Q: The target is a DUF1934 domain-containing protein from Lachnospiraceae.

Target sequence: MKVKMTMHTRQKYDGDLDSFVLEHSGVLMQRGEQFLLSYFQEGVHHGMKLYPTEGRLEIIRNWKEEEKLLYEGGVRWKVDYETEVGVLPLEFDTAEVDFRNVDFSRGQGEIRLYYTLFQFGQKVAETELSIAISPYSE

Starting minibinder: NKNRVKRTRFMYYLLQRYLGYLEEELKEMIESGESTDEEIEEAIEKIEKLKIVLVEMYDYLKENEQ

The two are predicted to dock like this:
């Protein structure tokens, strides 16, 4: 099913507050109780796995399963983030993954995600990510 | 685009911190004497490569921040 995605990021780092909005179209697929969302962001494929019952969200960038980003309330997740200059070890502690007004079988739902990013044991950023998903009609 | 500038600025911040960490790690490797010449050379090369990328990112941000 084709869907529209609106992602609103609010991020605090280095004494500053940033916010920005990204809009994409993607394909939402259902597999049992989980939902798979395929989209492109700046030419890079992203796979998002949605687990509304478990309060979990996973993102796989550029088909690299080994660099999976896992978000789940109370979970501290480590990832080795590949960059053009090598592997950047990152860690994030997720306070909450809140699924709201979920009807993903109809291509509708909202997700609010709150996490803190750590680098080398130090807090470097606090992020709120809001994702709105709706049916796409051209 | 504004979103690319913001993401680049955040990545620049993270990579600057990573550079500082790698430089401190290199200092410790040299002072301890426990690392091989090959390990030290690899660490130096990694730092030099990262510095080149940081310069490129800085130039991009300088040209696009308004």
């Amino acid at each position: 099913m084709k869907v529209k995605m609106t992602m609103h990021t609010r991020q605090k780092y280095d004494g500053d507050l940033d916010s920005f909005v990204l809009e994409h179209s993607g394909v939402l697929m259902q597999r049992g109780e989980q939902f798979l969302l395929s989209y492109f962001q700046e030419g890079v494929h992203h796979g998002m796995k949605l687990y509304p019952t478990e309060g979990r969200l996973e993102i796989i960038r550029n088909w690299k399963e080994e660099e999976k980003l896992l978000y789940e309330g109370g979970v501290r997740w480590k990832v080795d983030y590949e960059t053009e200059v090598g592997v950047l070890p990152l860690e994030f502690d997720t306070a909450e993954v809140d699924f709201r007004n979920v009807d993903f079988s109809r291509g509708q739902g909202e997700i609010r995600l709150y996490y803190t990013l750590f680098q080398f044991g130090q807090k470097v950023a606090e992020t709120e990510l809001s994702i709105a998903i709706s049916p796409y009609s051209e | 685009n504004k979103n690319r500038v913001k993401r680049t600025r955040f990545m620049y911040y993270l990579l600057q911190r990573y550079l500082g960490y790698l430089e401190e790690e290199l200092k410790e490797m040299i002072e301890s004497g426990e690392s091989t010449d090959e390990e030290i050379e690899e660490a130096i090369e990694k730092i030099e490569k990262l510095k080149i990328v940081l310069v490129e990112m800085y130039d991009y941000l300088k040209e696009n921040e308004q």

A: All structures and binding effects here are computed, and would need experiments to confirm them.

Q: Would I regret ordering the binder with N3Y+Y13F+Y18F?

A: No, predicted binding improves, and this becomes the best design so far. Binder Tyr3 keeps asparagine's contacts with target Phe20 and Leu22, reaches Glu42, and hydrogen-bonds to Gln41 instead of the Val21 backbone. Binder Phe13 adds target Val124, while Phe18 stays against target Leu88 and Phe120. Broader coverage of the surface may help, but no substitution can be credited alone.

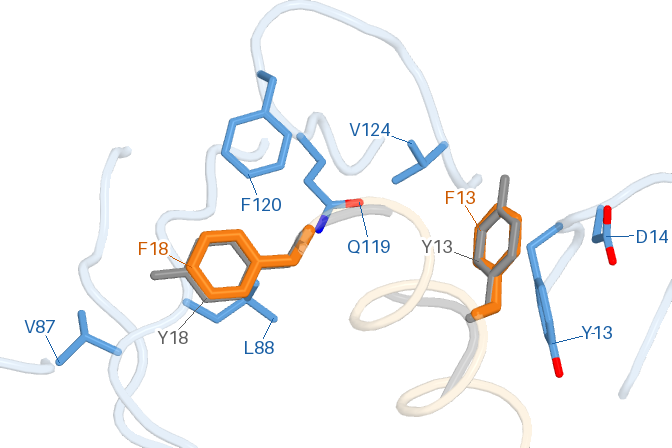
Y18F and Y13F are shown near target Tyr13, Leu88, Phe120 and Val124, with old side chains gray, new ones orange and target residues blue. In every panel, a dashed line is a polar contact in that particular model; the text goes by what most predictions agree on, which may be fewer bonds.

Q: Tell me what adding Y3W+F18L does to affinity.

A: It leaves predicted affinity about the same, so neither is kept. Binder Trp3 occupies the same patch, shifting its hydrogen bond from target Gln41 to Glu42. The smaller Leu18 still reaches target Leu88 and Phe120.

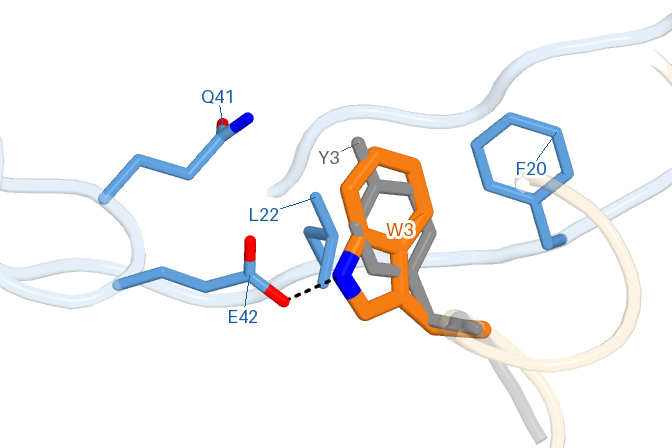
Y3W is shown beside target Phe20, Leu22, Gln41 and Glu42.

Q: How would you tag F13R+L14M+L50F: better, worse or tie?

A: Far worse, by prediction. In the best design so far, Phe13 touches target Tyr13, Asp14 and Val124, Leu14 meets target Leu117, Gln119 and Val124, and Leu50, on the second helix, meets target Val85. The variant cannot be placed reliably, so disruption of this largely nonpolar fit is only an inference.

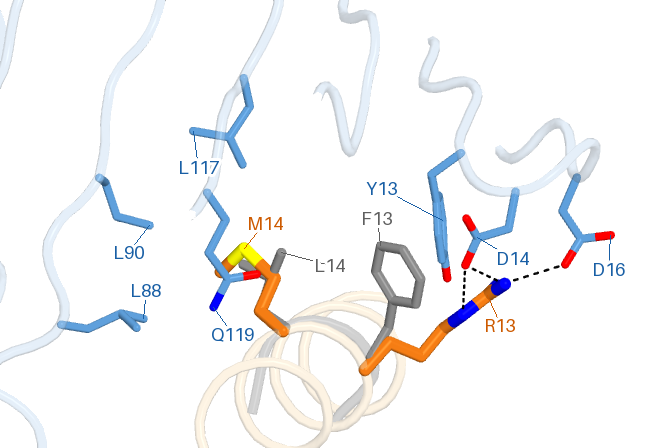
L14M and F13R are shown near target Tyr13, Asp14, Leu117 and Gln119.

Q: Is R17N+F18S bad news for binding?

A: No, the prediction is neutral, and the pair is not kept. Binder Asn17 retains arginine's hydrogen bond to target Gln119 but loses Gln122 and Val124. Binder Ser18 gives up target Leu88, keeps Phe120 and adds a hydrogen bond to Gln119, which may offset the losses.

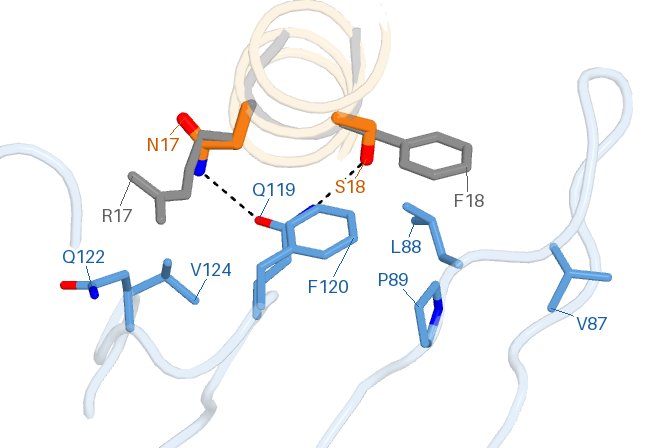
F18S and R17N are shown near target Leu88, Gln119, Phe120 and Gln122.

Q: Is F10W+Y21L expected to enhance or reduce affinity?

A: It is expected to reduce it. Binder Phe10 sits among target Gln11, Tyr13, Leu117 and Ala125. Tryptophan loses Gln11, and binder Leu14 loses target Leu117, suggesting that the larger ring fits poorly. Binder Leu21 still touches target Phe120, though it could share the blame.

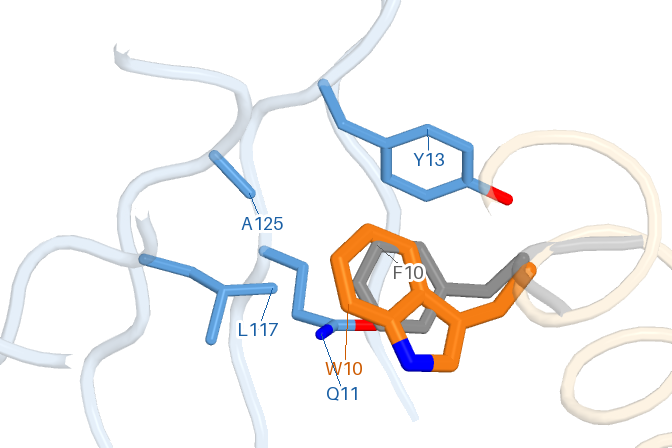
F10W is shown among target Gln11, Tyr13, Leu117 and Ala125.

Q: What would you expect if R17F+F18Q were tested against the target?

A: Expect weaker binding, likely. Binder Phe17 lies against target Gln119 and Gln122 but cannot make arginine's hydrogen bonds to them, and binder Leu14 no longer rests against Gln119. Binder Gln18 gains hydrogen bonds to target Gln119 and the Val87 backbone, apparently without making up the difference.

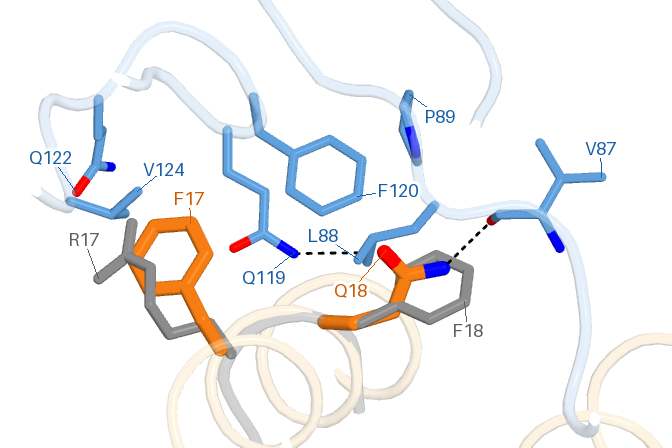
F18Q and R17F are shown near target Val87, Gln119, Phe120 and Gln122.

Q: Is R7P+R17N+E24G something I'd regret ordering?

A: Probably; predicted binding gets worse. Binder Pro7 loses the salt bridge to target Glu42, and nearby binder Tyr3 loses target Phe20 and Gln41. Binder Asn17 again holds only target Gln119, and position 24 has no stable contact either way. Proline and glycine may also destabilize the first helix.

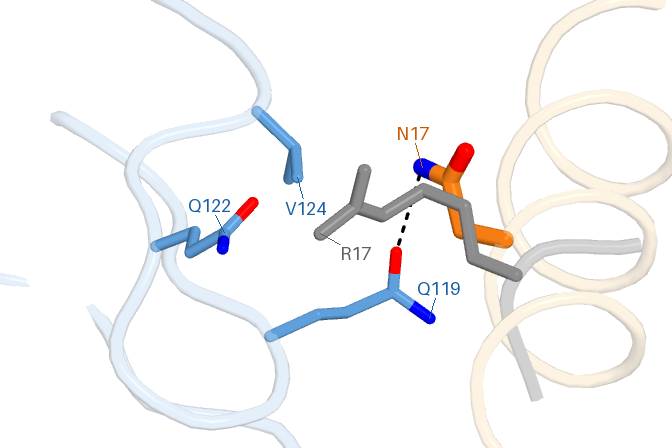
R17N is shown beside target Gln119, Gln122 and Val124.

Q: What does R7N+F10I+L14Q do to affinity?

A: It lowers predicted affinity sharply. No dependable bound structure emerges, so the new contacts are unknown. Plausibly, it is too much to remove the charge facing target Glu42 while shrinking one hydrophobic side chain beside target Leu117 and making another polar.

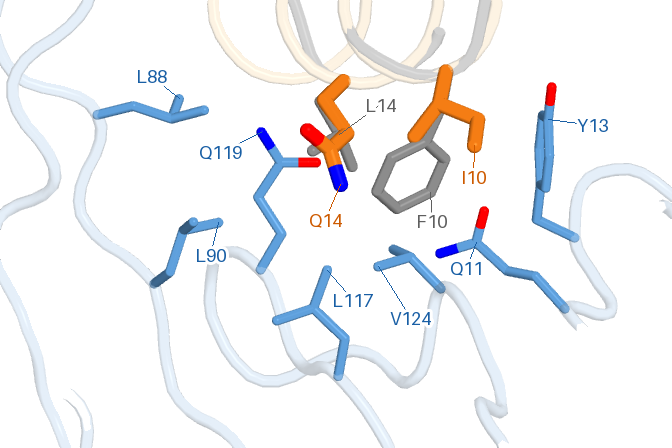
L14Q and F10I are overlaid on the earlier design's pose, near target Tyr13, Leu117 and Val124.

Q: Better, worse or tie for M11K+F18W?

A: Better, by prediction, so both join the best design so far. Binder Met11 has no stable target contact, whereas Lys11 lies against target Tyr81 and forms a salt bridge with Glu84. Binder Trp18 keeps target Leu88 and Phe120 and spreads over Val85, Gly86 and Val87. Binder Lys49 also gains target Val85, though Leu14 loses some contact with target Gln119. The charge pair, the broader ring or both could be responsible.

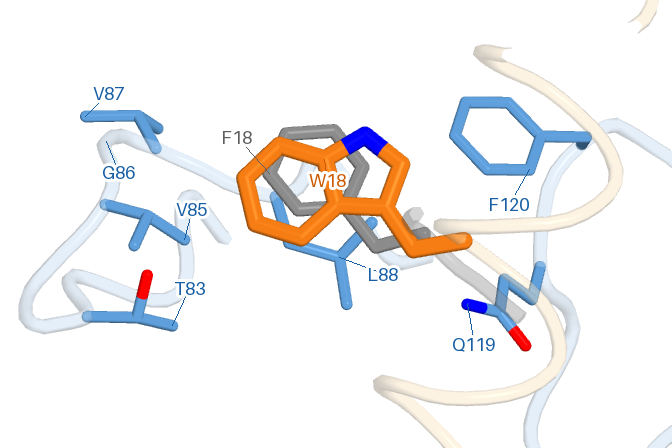
F18W is shown beside target Val85, Gly86, Val87, Leu88 and Phe120.

Q: On that design, is R7K+E25Q bad news?

A: No, it's neutral in the prediction, and neither is kept. Binder Lys7 preserves the salt bridge to target Glu42, suggesting that either positive side chain serves. Binder position 25 has no lasting target contact before or after.

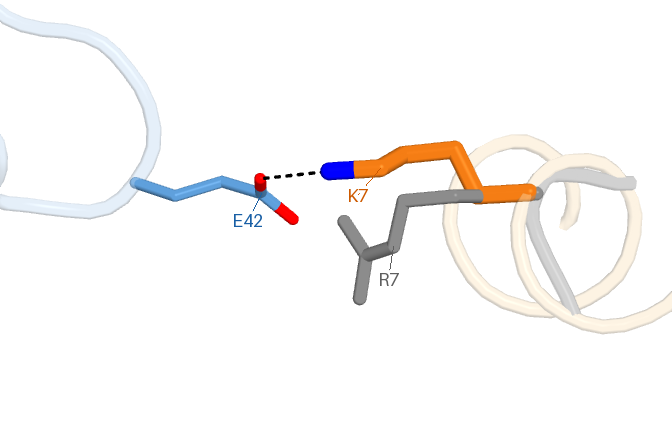
R7K is shown beside target Glu42.

Q: Should R9H+L15A+K49D be affinity-enhancing or affinity-reducing?

A: Expected to be reducing. Binder His9 trades a salt bridge with target Asp16 for a hydrogen bond to Tyr13. Binder Ala15 touches target Val85 instead of grazing Thr83 and Leu88. Binder Asp49 loses lysine's hold on target Val85 and the Glu84 backbone. Removing positive charges near acidic residues may be the cost, but neighboring contacts shift too.

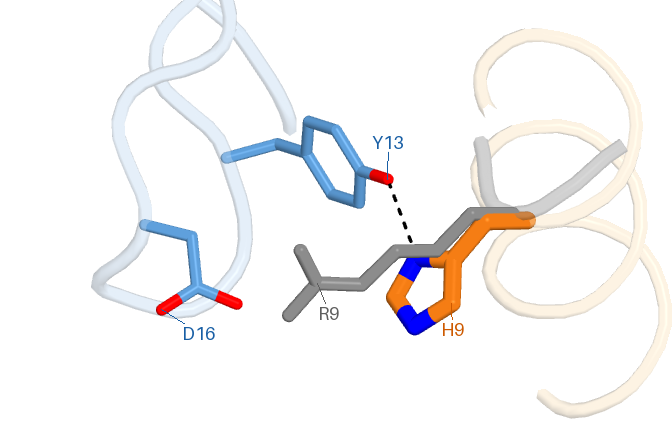
R9H is shown beside target Tyr13 and Asp16.

Q: What would you expect from applying R17N+E48K?

A: Expect roughly unchanged binding, so the best design so far stands. Binder Asn17 keeps the hydrogen bond to target Gln119, position 48 has no stable partner, and Lys49 slips off target Val85. Arginine's extra reach to target Gln122 and Val124 seems dispensable.

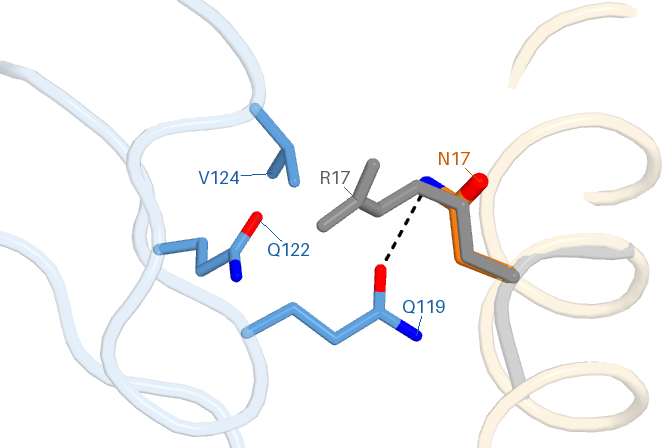
R17N is shown with target Gln119, Gln122 and Val124.

Q: Would I regret ordering R4K+Q16K+I30L?

A: Not really; predicted binding is about the same, and none is kept. The original binder residues make no stable target contacts, and among their replacements only Lys4 even brushes the target, at Glu42.

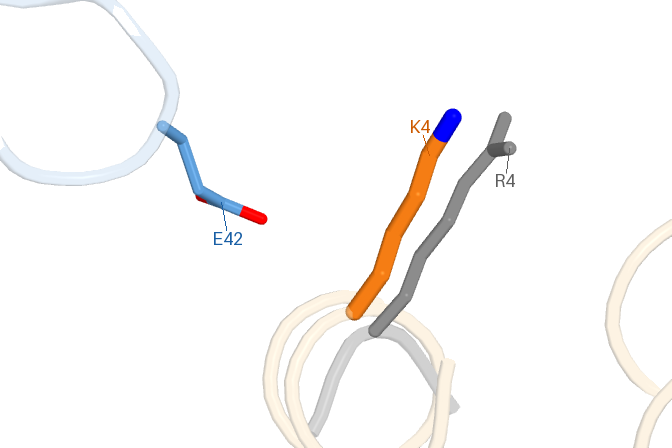
R4K is shown near target Glu42.

Q: Tell me what R4K+M57A does to affinity.

A: It leaves computed affinity essentially unchanged, so neither is kept. Neither binder position engages the target before or after, and a new contact between binder Val53 and target Glu84 brings no evident benefit.

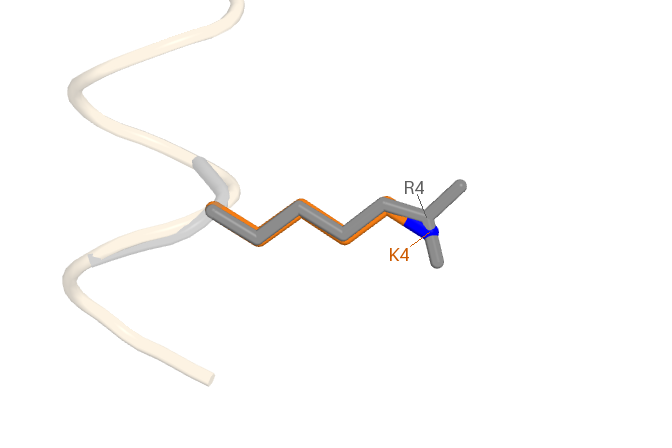
R4K is shown with no target residue close enough to draw.

Q: Which tag fits Y3E+R7S+R17H: better, worse or tie?

A: Worse, by a large predicted margin. Binder Glu3 keeps target Leu22 but loses Phe20 and Glu42, while binder Ser7 loses the Glu42 salt bridge. Binder His17 still hydrogen-bonds to target Gln119 and Gln122. That points toward positions 3 and 7, where a ring is lost and the charge turns negative near an acidic partner, though this round isolates neither.

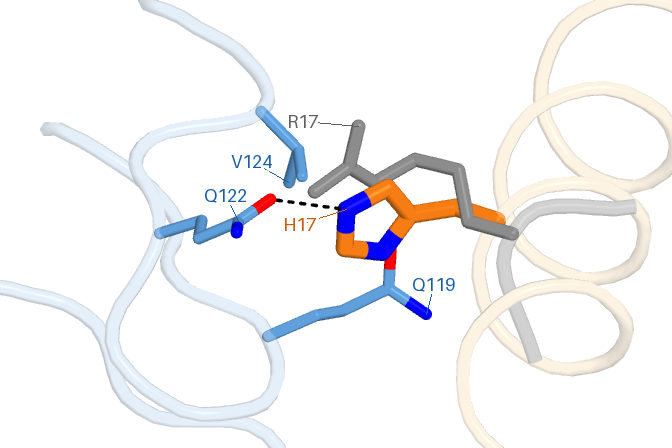
R17H is shown beside target Gln119, Gln122 and Val124.

Q: Is K11M+R17W+W18Y bad news for binding?

A: Yes, predicted binding suffers badly. Binder Met11 keeps target Tyr81 but loses the Glu84 salt bridge. Binder Trp17 touches only target Gln122, without arginine's hydrogen bonds, and Tyr18 no longer covers target Val85 through Val87. Binder Glu56 also ends up near target Glu84, where like charges may repel.

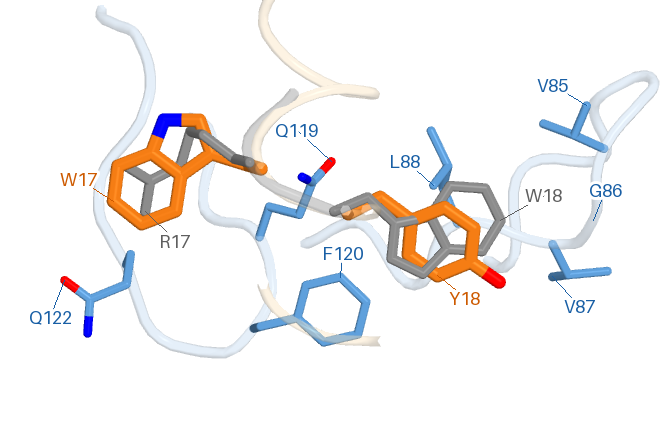
W18Y and R17W are shown near target Val85, Leu88, Gln119, Phe120 and Gln122.

Q: Is R7K+S32T expected to enhance or reduce affinity?

A: Expected to do neither, and the pair is not kept. Binder Lys7 again stands in for arginine opposite target Glu42, while binder position 32 makes no lasting contact as serine or threonine.

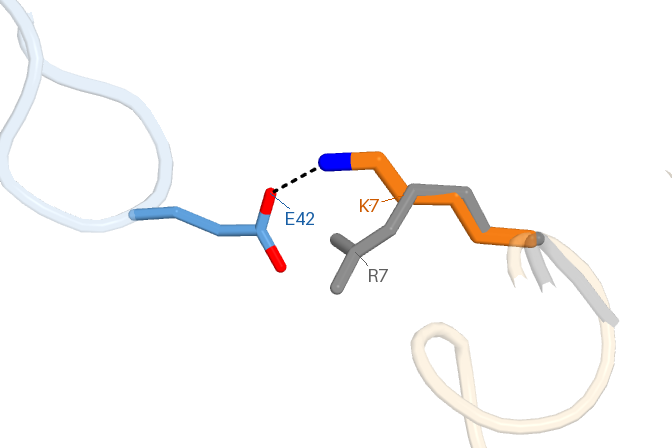
R7K is shown with target Glu42.

Q: What would you expect if Q16K+S32T+K46L were tested?

A: Expect about the same binding, so none is kept. Binder Leu46 rests against target Val85, which lysine only grazes, but that seems to add little. Binder positions 16 and 32 still have no stable partners.

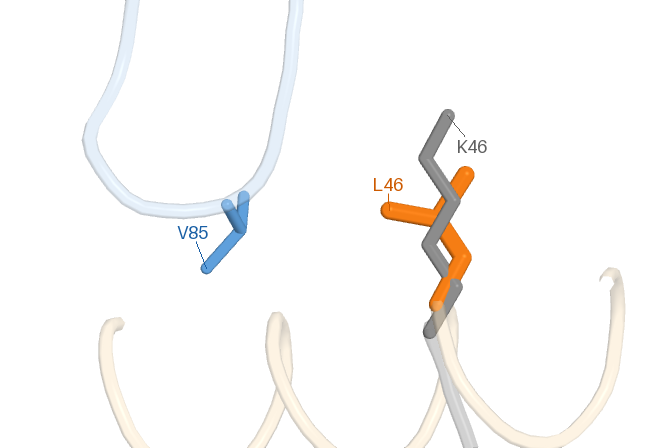
K46L is shown beside target Val85.

Q: Which design is best overall?

A: The one carrying N3Y+M11K+Y13F+Y18W relative to the start. It is predicted to bind far better than the starting binder, with moderate confidence in the modelled interface.

Final sequence: NKYRVKRTRFKYFLLQRWLGYLEEELKEMIESGESTDEEIEEAIEKIEKLKIVLVEMYDYLKENEQ

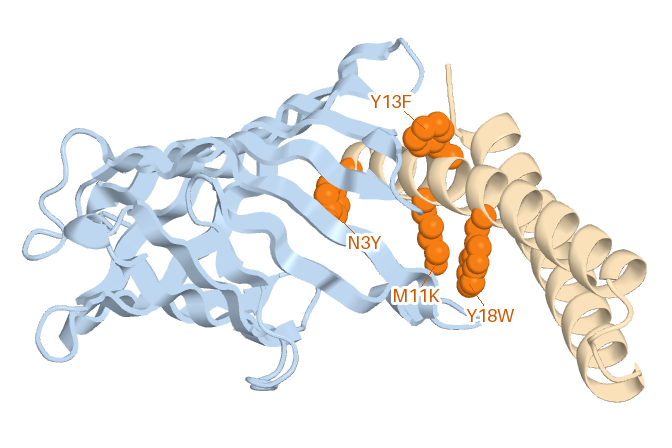
The whole final complex shows the target in pale blue and the binder in pale orange, with side chains that differ from the start as orange spheres.

Q: What does this target want from a binder?

A: The predictions favor a first helix with a nonpolar center: binder Phe10, Phe13 and Leu14 over target Tyr13, Leu117, Val124 and Ala125. Aromatic rings flank it, with binder Tyr3 on target Phe20 and Leu22, and binder Trp18 across target Val85 through Leu88, sharing Phe120 with binder Tyr21.

They also favor positive side chains at binder positions 6, 7, 9 and 11, facing target Asp18, Glu42, Asp16 and Glu84 respectively, and arginine or asparagine at 17 to hydrogen-bond with target Gln119. From the second helix, binder Lys49 and Leu50 meet the target loop at Val85.

They disfavor losing those salt bridges, putting proline or glycine in the first helix, resizing binder Phe10, making the center polar, or placing large hydrophobic rings at 17. Each warning comes from combined substitutions, so the individual blame remains an inference.